# Reading a minibinder's interface with glutaredoxin

The binder covers a patch of a bacterial glutaredoxin that includes a cysteine-bearing loop, the helix that follows it and a neighboring polar stretch.

Target: MSQALELYIMPGCPFCRKVLSYMERQGIEIPLRDITANPSDRSTLQNVGGKVQVPCLFIDGKPLYESDDIIAYLKAHA

Starting minibinder, 77 residues: RRYRFRLDDDLVFDDDDAAFILDRRLGLTAEEVERLIERRGGRFFEDFREILERNPNIKTDEEFEEALARFVRRLLA

Predicted complex (target, then binder):
């Protein structure tokens, strides 16, 4: 199943690092949204995601929080 | 001289990670976090690990960050 994916992150976040390291090991490339560098991405995370928490994977516009749940999703679908 | 402990099979937690979380949660600078950790030596991470072991329901990223912030807030009180 093909879905539009975007990963919201902050540099220095250990849980973001966990997801990014998994992606690198698996050769998974997903567009990144750095909420420290881009205030509009932070606003989207707040308003559409519901809270400013990273990492957050948007799947067809729906938020999935938590590094372990994100990795489980990627393992099953990417 | 950096203290570390394994959080799970895929994440080794260190003092730079603690500084990131504590800046976000408590507004502490990296220097303040470094001094806090060094003042307690290895006991900072040992005591925090004990909290996690005694509270196995602390499982999510958010719960982990809240637990660390709470632990440090008590140290600063």
């Amino acid at each position: 199943m093909s879905q539009a994916l975007e990963l919201y992150i902050m540099p220095g976040c250990p849980f973001c690092r966990k997801v990014l390291s998994y992606m690198e090991r698996q050769g998974i490339e997903i567009p990144l949204r750095d909420i420290t560098a881009n205030p509009s991405d932070r606003s989207t995370l707040q308003n559409v995601g519901g809270k400013v928490q990273v990492p957050c994977l948007f799947i067809d516009g729906k938020p999935l929080y938590e590094s372990d749940d994100i990795i489980a999703y990627l393992k099953a679908h990417a | 001289r950096r203290y570390r402990f394994r959080l799970d099979d895929d994440l080794v937690f260190d003092d730079d990670d603690a500084a990131f979380i504590l800046d976000r949660r408590l507004g502490l600078t990296a220097e303040e976090v470094e001094r806090l950790i060094e003042r307690r030596g290895g006991r900072f991470f040992e005591d925090f690990r004990e909290i996690l072991e005694r509270n196995p329901n602390i499982k999510t990223d958010e719960e982990f960050e809240e637990a660390l912030a709470r632990f440090v807030r008590r140290l600063l009180a």

All structures here are modeled, and every binding effect is a prediction drawn from them. Edits always refer to the binder. Each mutant is compared with the template, the best design so far.

## The cysteine loop and its surroundings

Problem: Good or bad for predicted binding: F to W at position 20 with E to T at 62?

Solution: Good. In the first helix, W20 keeps phenylalanine's packing against target M10, G12, C13 and P14 and adds a hydrogen bond to the P11 backbone, which its ring NH makes possible. T62 trades packing on target Q53 for a hydrogen bond to E66. Either edit may help, and both enter the template.

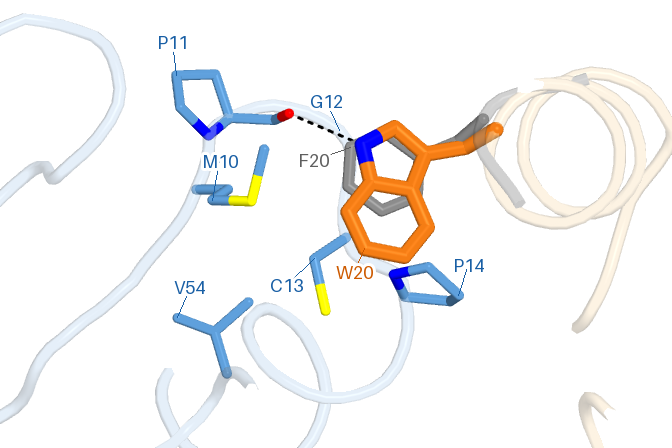
F to W at 20 beside target M10 through P14, with the old side chain gray, the new orange and the target blue. Throughout, dashed lines are the polar contacts of just the one model drawn; the discussion ignores those that don't recur across predictions.

Problem: Characterize the predicted outcome of D to S at position 8 with D to F at 10.

Solution: Essentially unchanged binding. S8 gives up a salt bridge to target K18 but removes a negative charge near target D68. F10 replaces polar bonds to target S21, Y22 and R25 with packing. The template stays.

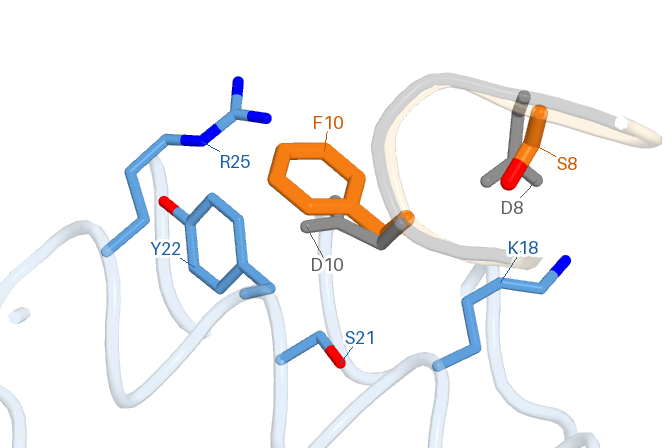
D to S at 8 and D to F at 10 near target K18, S21, Y22 and R25.

Problem: True or false: D to E at positions 17 and 61 strengthens predicted binding.

Solution: False; it gets far weaker, and no reliable pose emerges. D17 bridges to target R17, while D61 hydrogen-bonds to target E66 and S67. The charges are conserved, so added length may be the trouble.

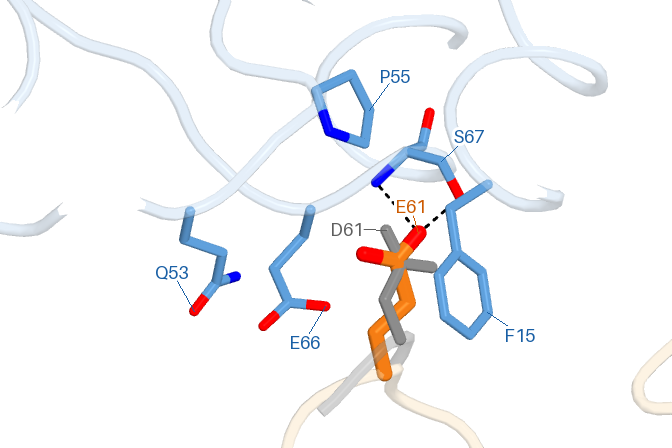
D to E at 61 near target F15, E66 and S67.

Problem: Evaluate the effect on predicted affinity of R to E at position 24 with E to Y at 65.

Solution: Affinity falls steeply. E24 leaves target M10 for a salt bridge with target R42. Y65 leaves target F15 for Q53 and the V54 backbone. The new bonds apparently cannot repay the lost packing.

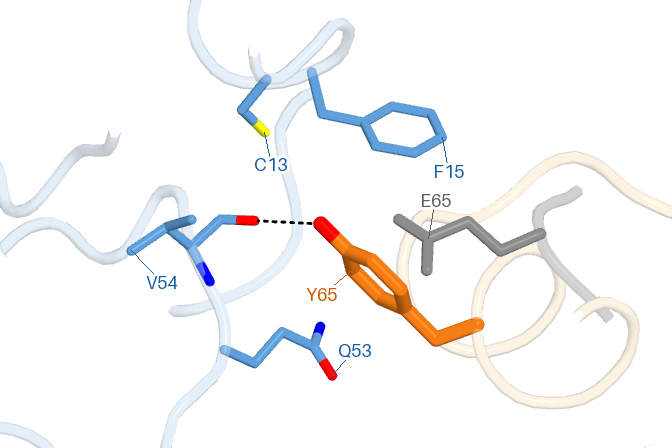
E to Y at 65 near target F15, Q53 and V54.

## The binder's hairpin along the target helix

Problem: True or false: a mutant with D to E at positions 9 and 15 and A to Q at 77 is predicted to outperform the template.

Solution: True. D9 only grazes target R25, whereas the longer E9 packs against it and forms a salt bridge. This is the likeliest cause, since the other two positions make no lasting contact. All three edits carry forward.

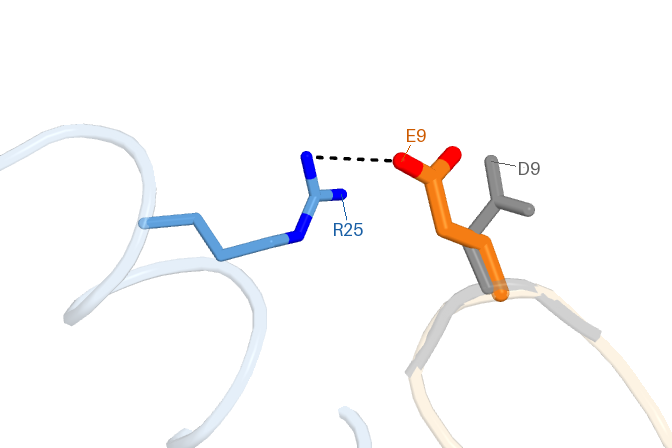
D to E at 9 beside target R25.

Problem: Does E to D at position 9 with L to Y at 11 weaken or strengthen predicted binding?

Solution: It weakens it greatly. D9 loses the bridge to target R25. On the second strand, L11 rests on target P14, F15 and K18, but Y11 exchanges F15 for R17, perhaps because its ring is too bulky.

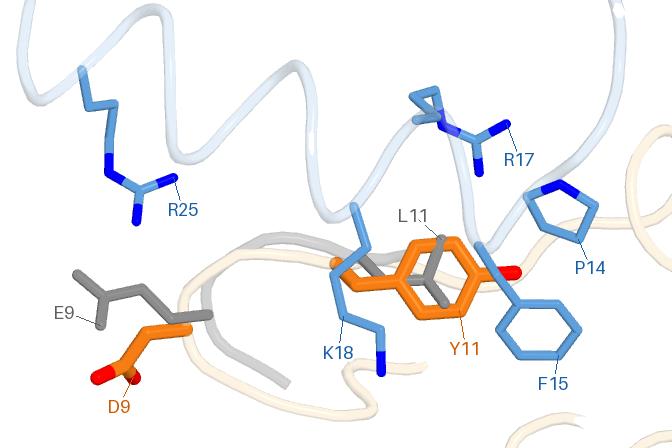
E to D at 9 and L to Y at 11 near target P14, F15, K18 and R25.

Problem: Good or bad for predicted binding: D to F at position 10 with V to T at 12?

Solution: Neither. F10 again substitutes packing for polar bonds. T12 retains valine's hydrogen bond to target R17, which uses the binder's backbone and needs no particular side chain. Neither edit is kept.

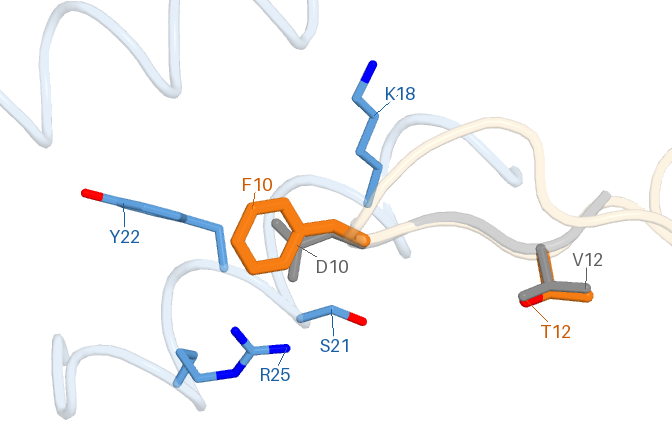
D to F at 10 and V to T at 12, with target K18, S21, Y22 and R25.

Problem: Characterize the predicted outcome of E to D at position 9, V to Q at 12 and D to E at 61.

Solution: Severely impaired binding. Q12 and E61 preserve their predecessors' contacts, but D9 loses target R25 and binder D10 loses target S21. These losses may not explain so large a drop.

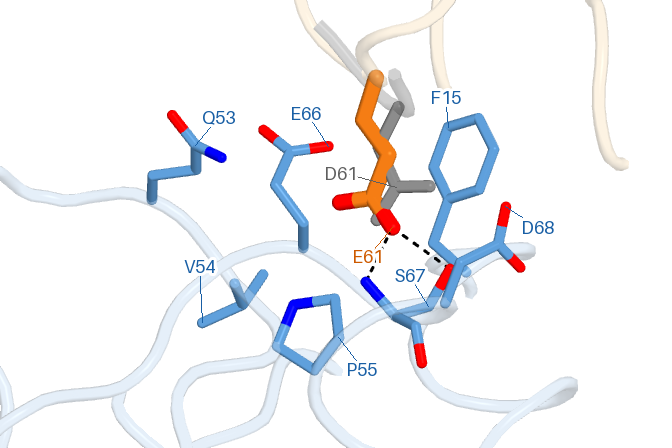
D to E at 61 near target F15, E66, S67 and D68.

Problem: True or false: D to E at position 10 with D to F at 17 strengthens predicted binding.

Solution: False; it gets much weaker, and the binder shifts. E10 abandons its contacts from target K18 to R25. F17 still touches target P14 but, being uncharged, cannot bridge to target R17.

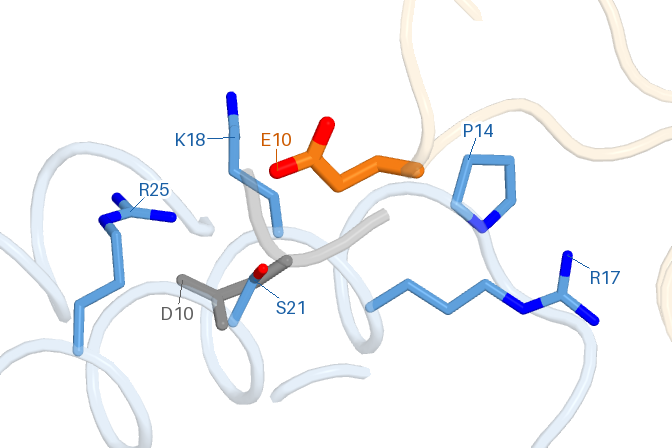
D to E at 10 near target R17, K18, S21 and R25, with the old binder overlaid on the new pose.

## The binder's helices and loops

Problem: Evaluate the effect on predicted affinity of R to E at position 24 with E to M at 65.

Solution: Affinity decreases. M65 maintains packing on target F15, while E24 loses arginine's faint contact with target M10 and V52. Binder D10 also loses hydrogen bonds to target S21 and Y22, for no evident reason.

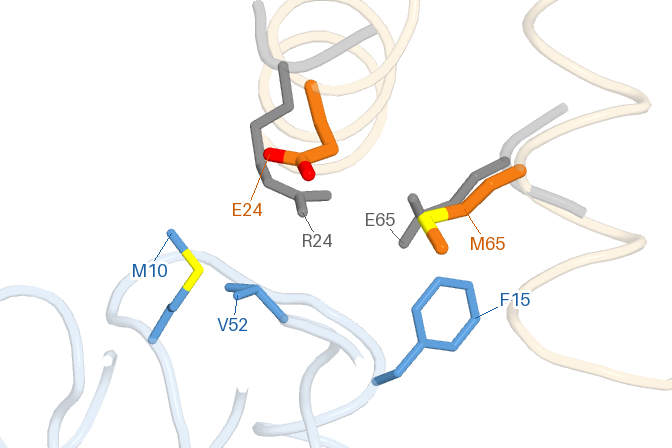
R to E at 24 and E to M at 65 near target M10, F15 and V52.

Problem: True or false: D to F at position 10 with N to G at 57 is predicted to beat the template.

Solution: False; they roughly tie, and the template stands. Loop position 57 has no lasting target contact either way. F10 lies against target K18, S21, Y22 and R25, so aromatic packing seems to compensate for aspartate's bonds.

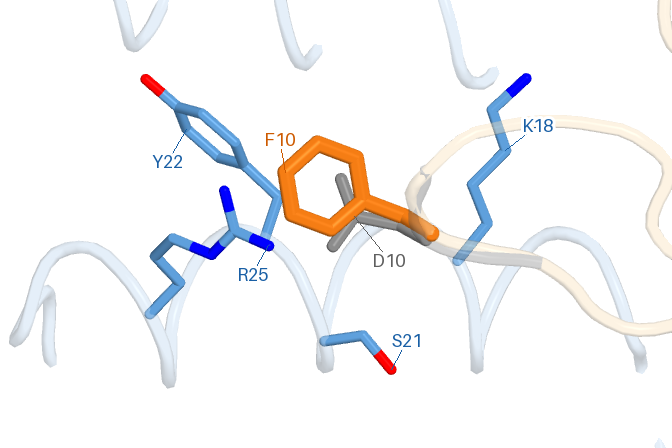
D to F at 10 beside target K18, S21, Y22 and R25.

Problem: Does L to N at position 11, with T to E at 60 and D to Y at 61, weaken or strengthen predicted binding?

Solution: It weakens it sharply, leaving no trustworthy pose. N11 removes a hydrophobic contact with target P14 and F15, E60 adds negative charge where threonine touches target E66, and Y61 may crowd target S67. Any could be responsible.

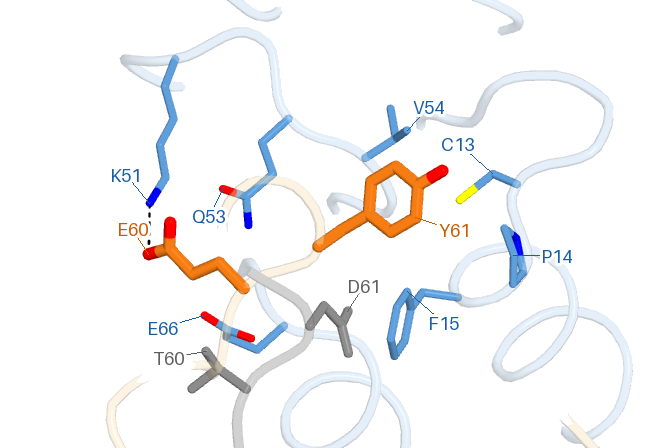
T to E at 60 and D to Y at 61 near target F15, Q53 and E66.

Problem: Good or bad for predicted binding: D to E at position 10, F to M at 13 and D to F at 17?

Solution: Bad. E10 keeps the bridge to target R25 but loses the S21 and Y22 hydrogen bonds. M13 gives up a light touch on target P14, and F17 gains target F15 while forfeiting the R17 bridge.

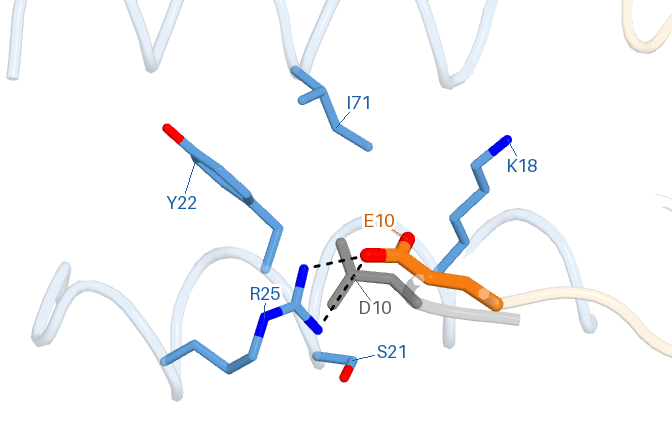
D to E at 10 near target K18, S21, Y22 and R25.

Problem: Characterize the predicted outcome of K to H at position 59 with D to N at 61.

Solution: Impaired binding. H59, like lysine, merely brushes target D68. N61 keeps the hydrogen bonds and removes a like charge beside target E66, though it packs less on S67. Aspartate may accept those bonds better, but the contacts leave the cause unclear.

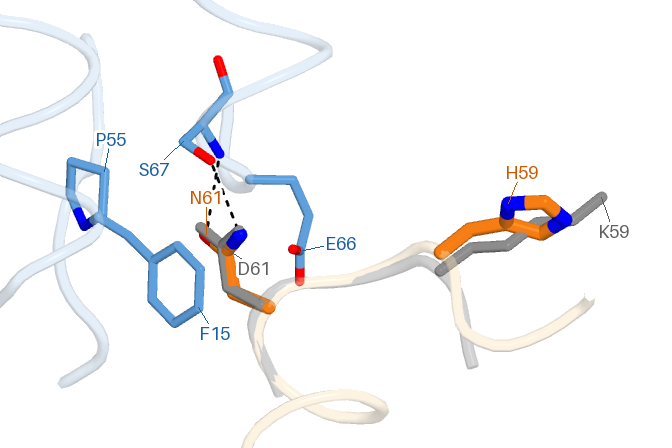
K to H at 59 and D to N at 61, with target F15, E66 and S67.

## The charged rim and the aromatic center

Problem: True or false: E to K at position 9 with D to F at 17 strengthens predicted binding.

Solution: False; it gets far weaker, and the pose moves. Salt bridges to target R25 and R17 both vanish, and lysine brings positive charge to an already positive helix.

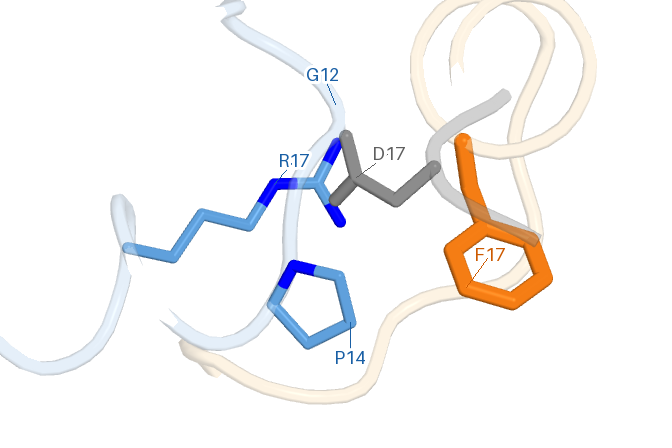
D to F at 17 near target G12, P14 and R17, with the old binder overlaid on the new pose.

Problem: Evaluate the effect on predicted affinity of D to S at position 8 with E to R at 53.

Solution: Affinity increases, and both edits join the template. S8 sheds the bridge to target K18 along with the likely repulsion from D68, and binder F13 settles onto target P14. R53 has no lasting target contact. Because S8 only tied when paired with F10, the credit remains uncertain.

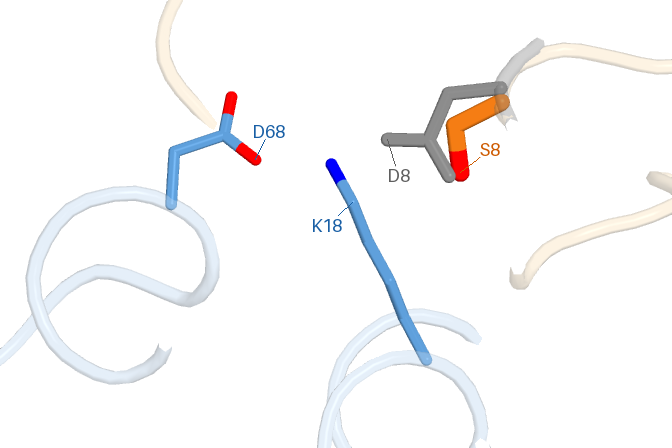
D to S at 8 near target K18 and D68.

Problem: True or false: F to Y at position 13 with E to D at 65 is predicted to outperform the template.

Solution: False; it falls far behind. Y13 adds target F15 to its P14 contact, but the shorter D65 scarcely reaches F15. Binder D10 also loses its hydrogen bonds to target S21 and Y22.

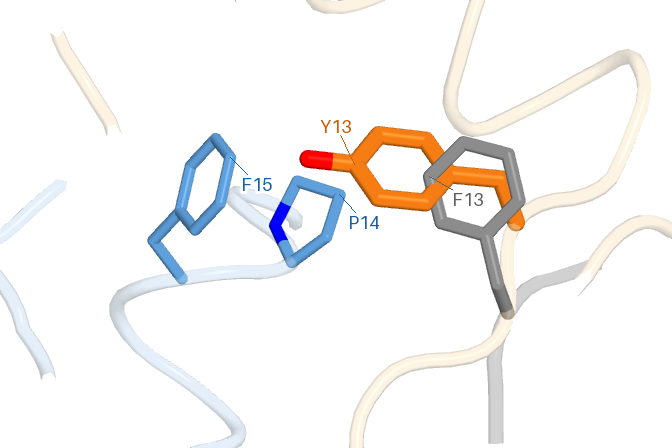
F to Y at 13 beside target P14 and F15.

## What this target wants

The best design carries S8, E9, E15, W20, R53, T62 and Q77. It is predicted to bind far better than the start, with a confidently modeled interface.

Final sequence: RRYRFRLSEDLVFDEDDAAWILDRRLGLTAEEVERLIERRGGRFFEDFREILRRNPNIKTDTEFEEALARFVRRLLQ

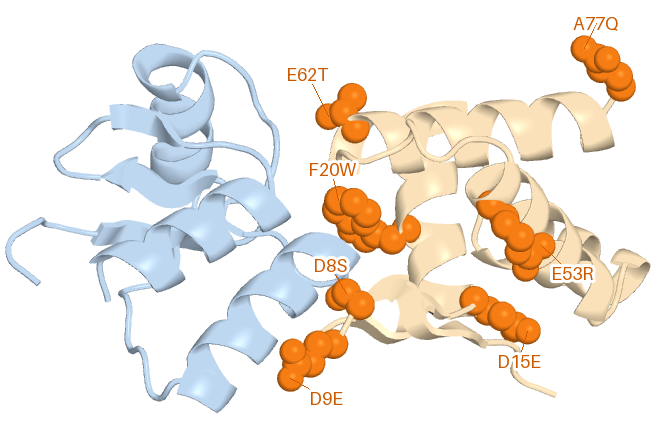
The final complex, with the target pale blue, the binder pale orange and the changed side chains as orange spheres.

The predictions favor covering target P14 and F15 with binder L11, F13, I21, F64 and the stem of E65. They favor W20 over the cysteine loop, where it both packs and hydrogen-bonds.

Around this core they favor acids of particular lengths: E9 for target R25, D17 for target R17 and D61 for target E66 and S67. Small polar side chains suit positions 8 and 62, and position 10 accepts D or F.

They disfavor mutants that shorten or reverse the acid at 9, put glutamate at 10 or 24, or replace L11, D17, D61 or E65. Since edits always arrive together, these warnings apply most firmly to the combinations tried.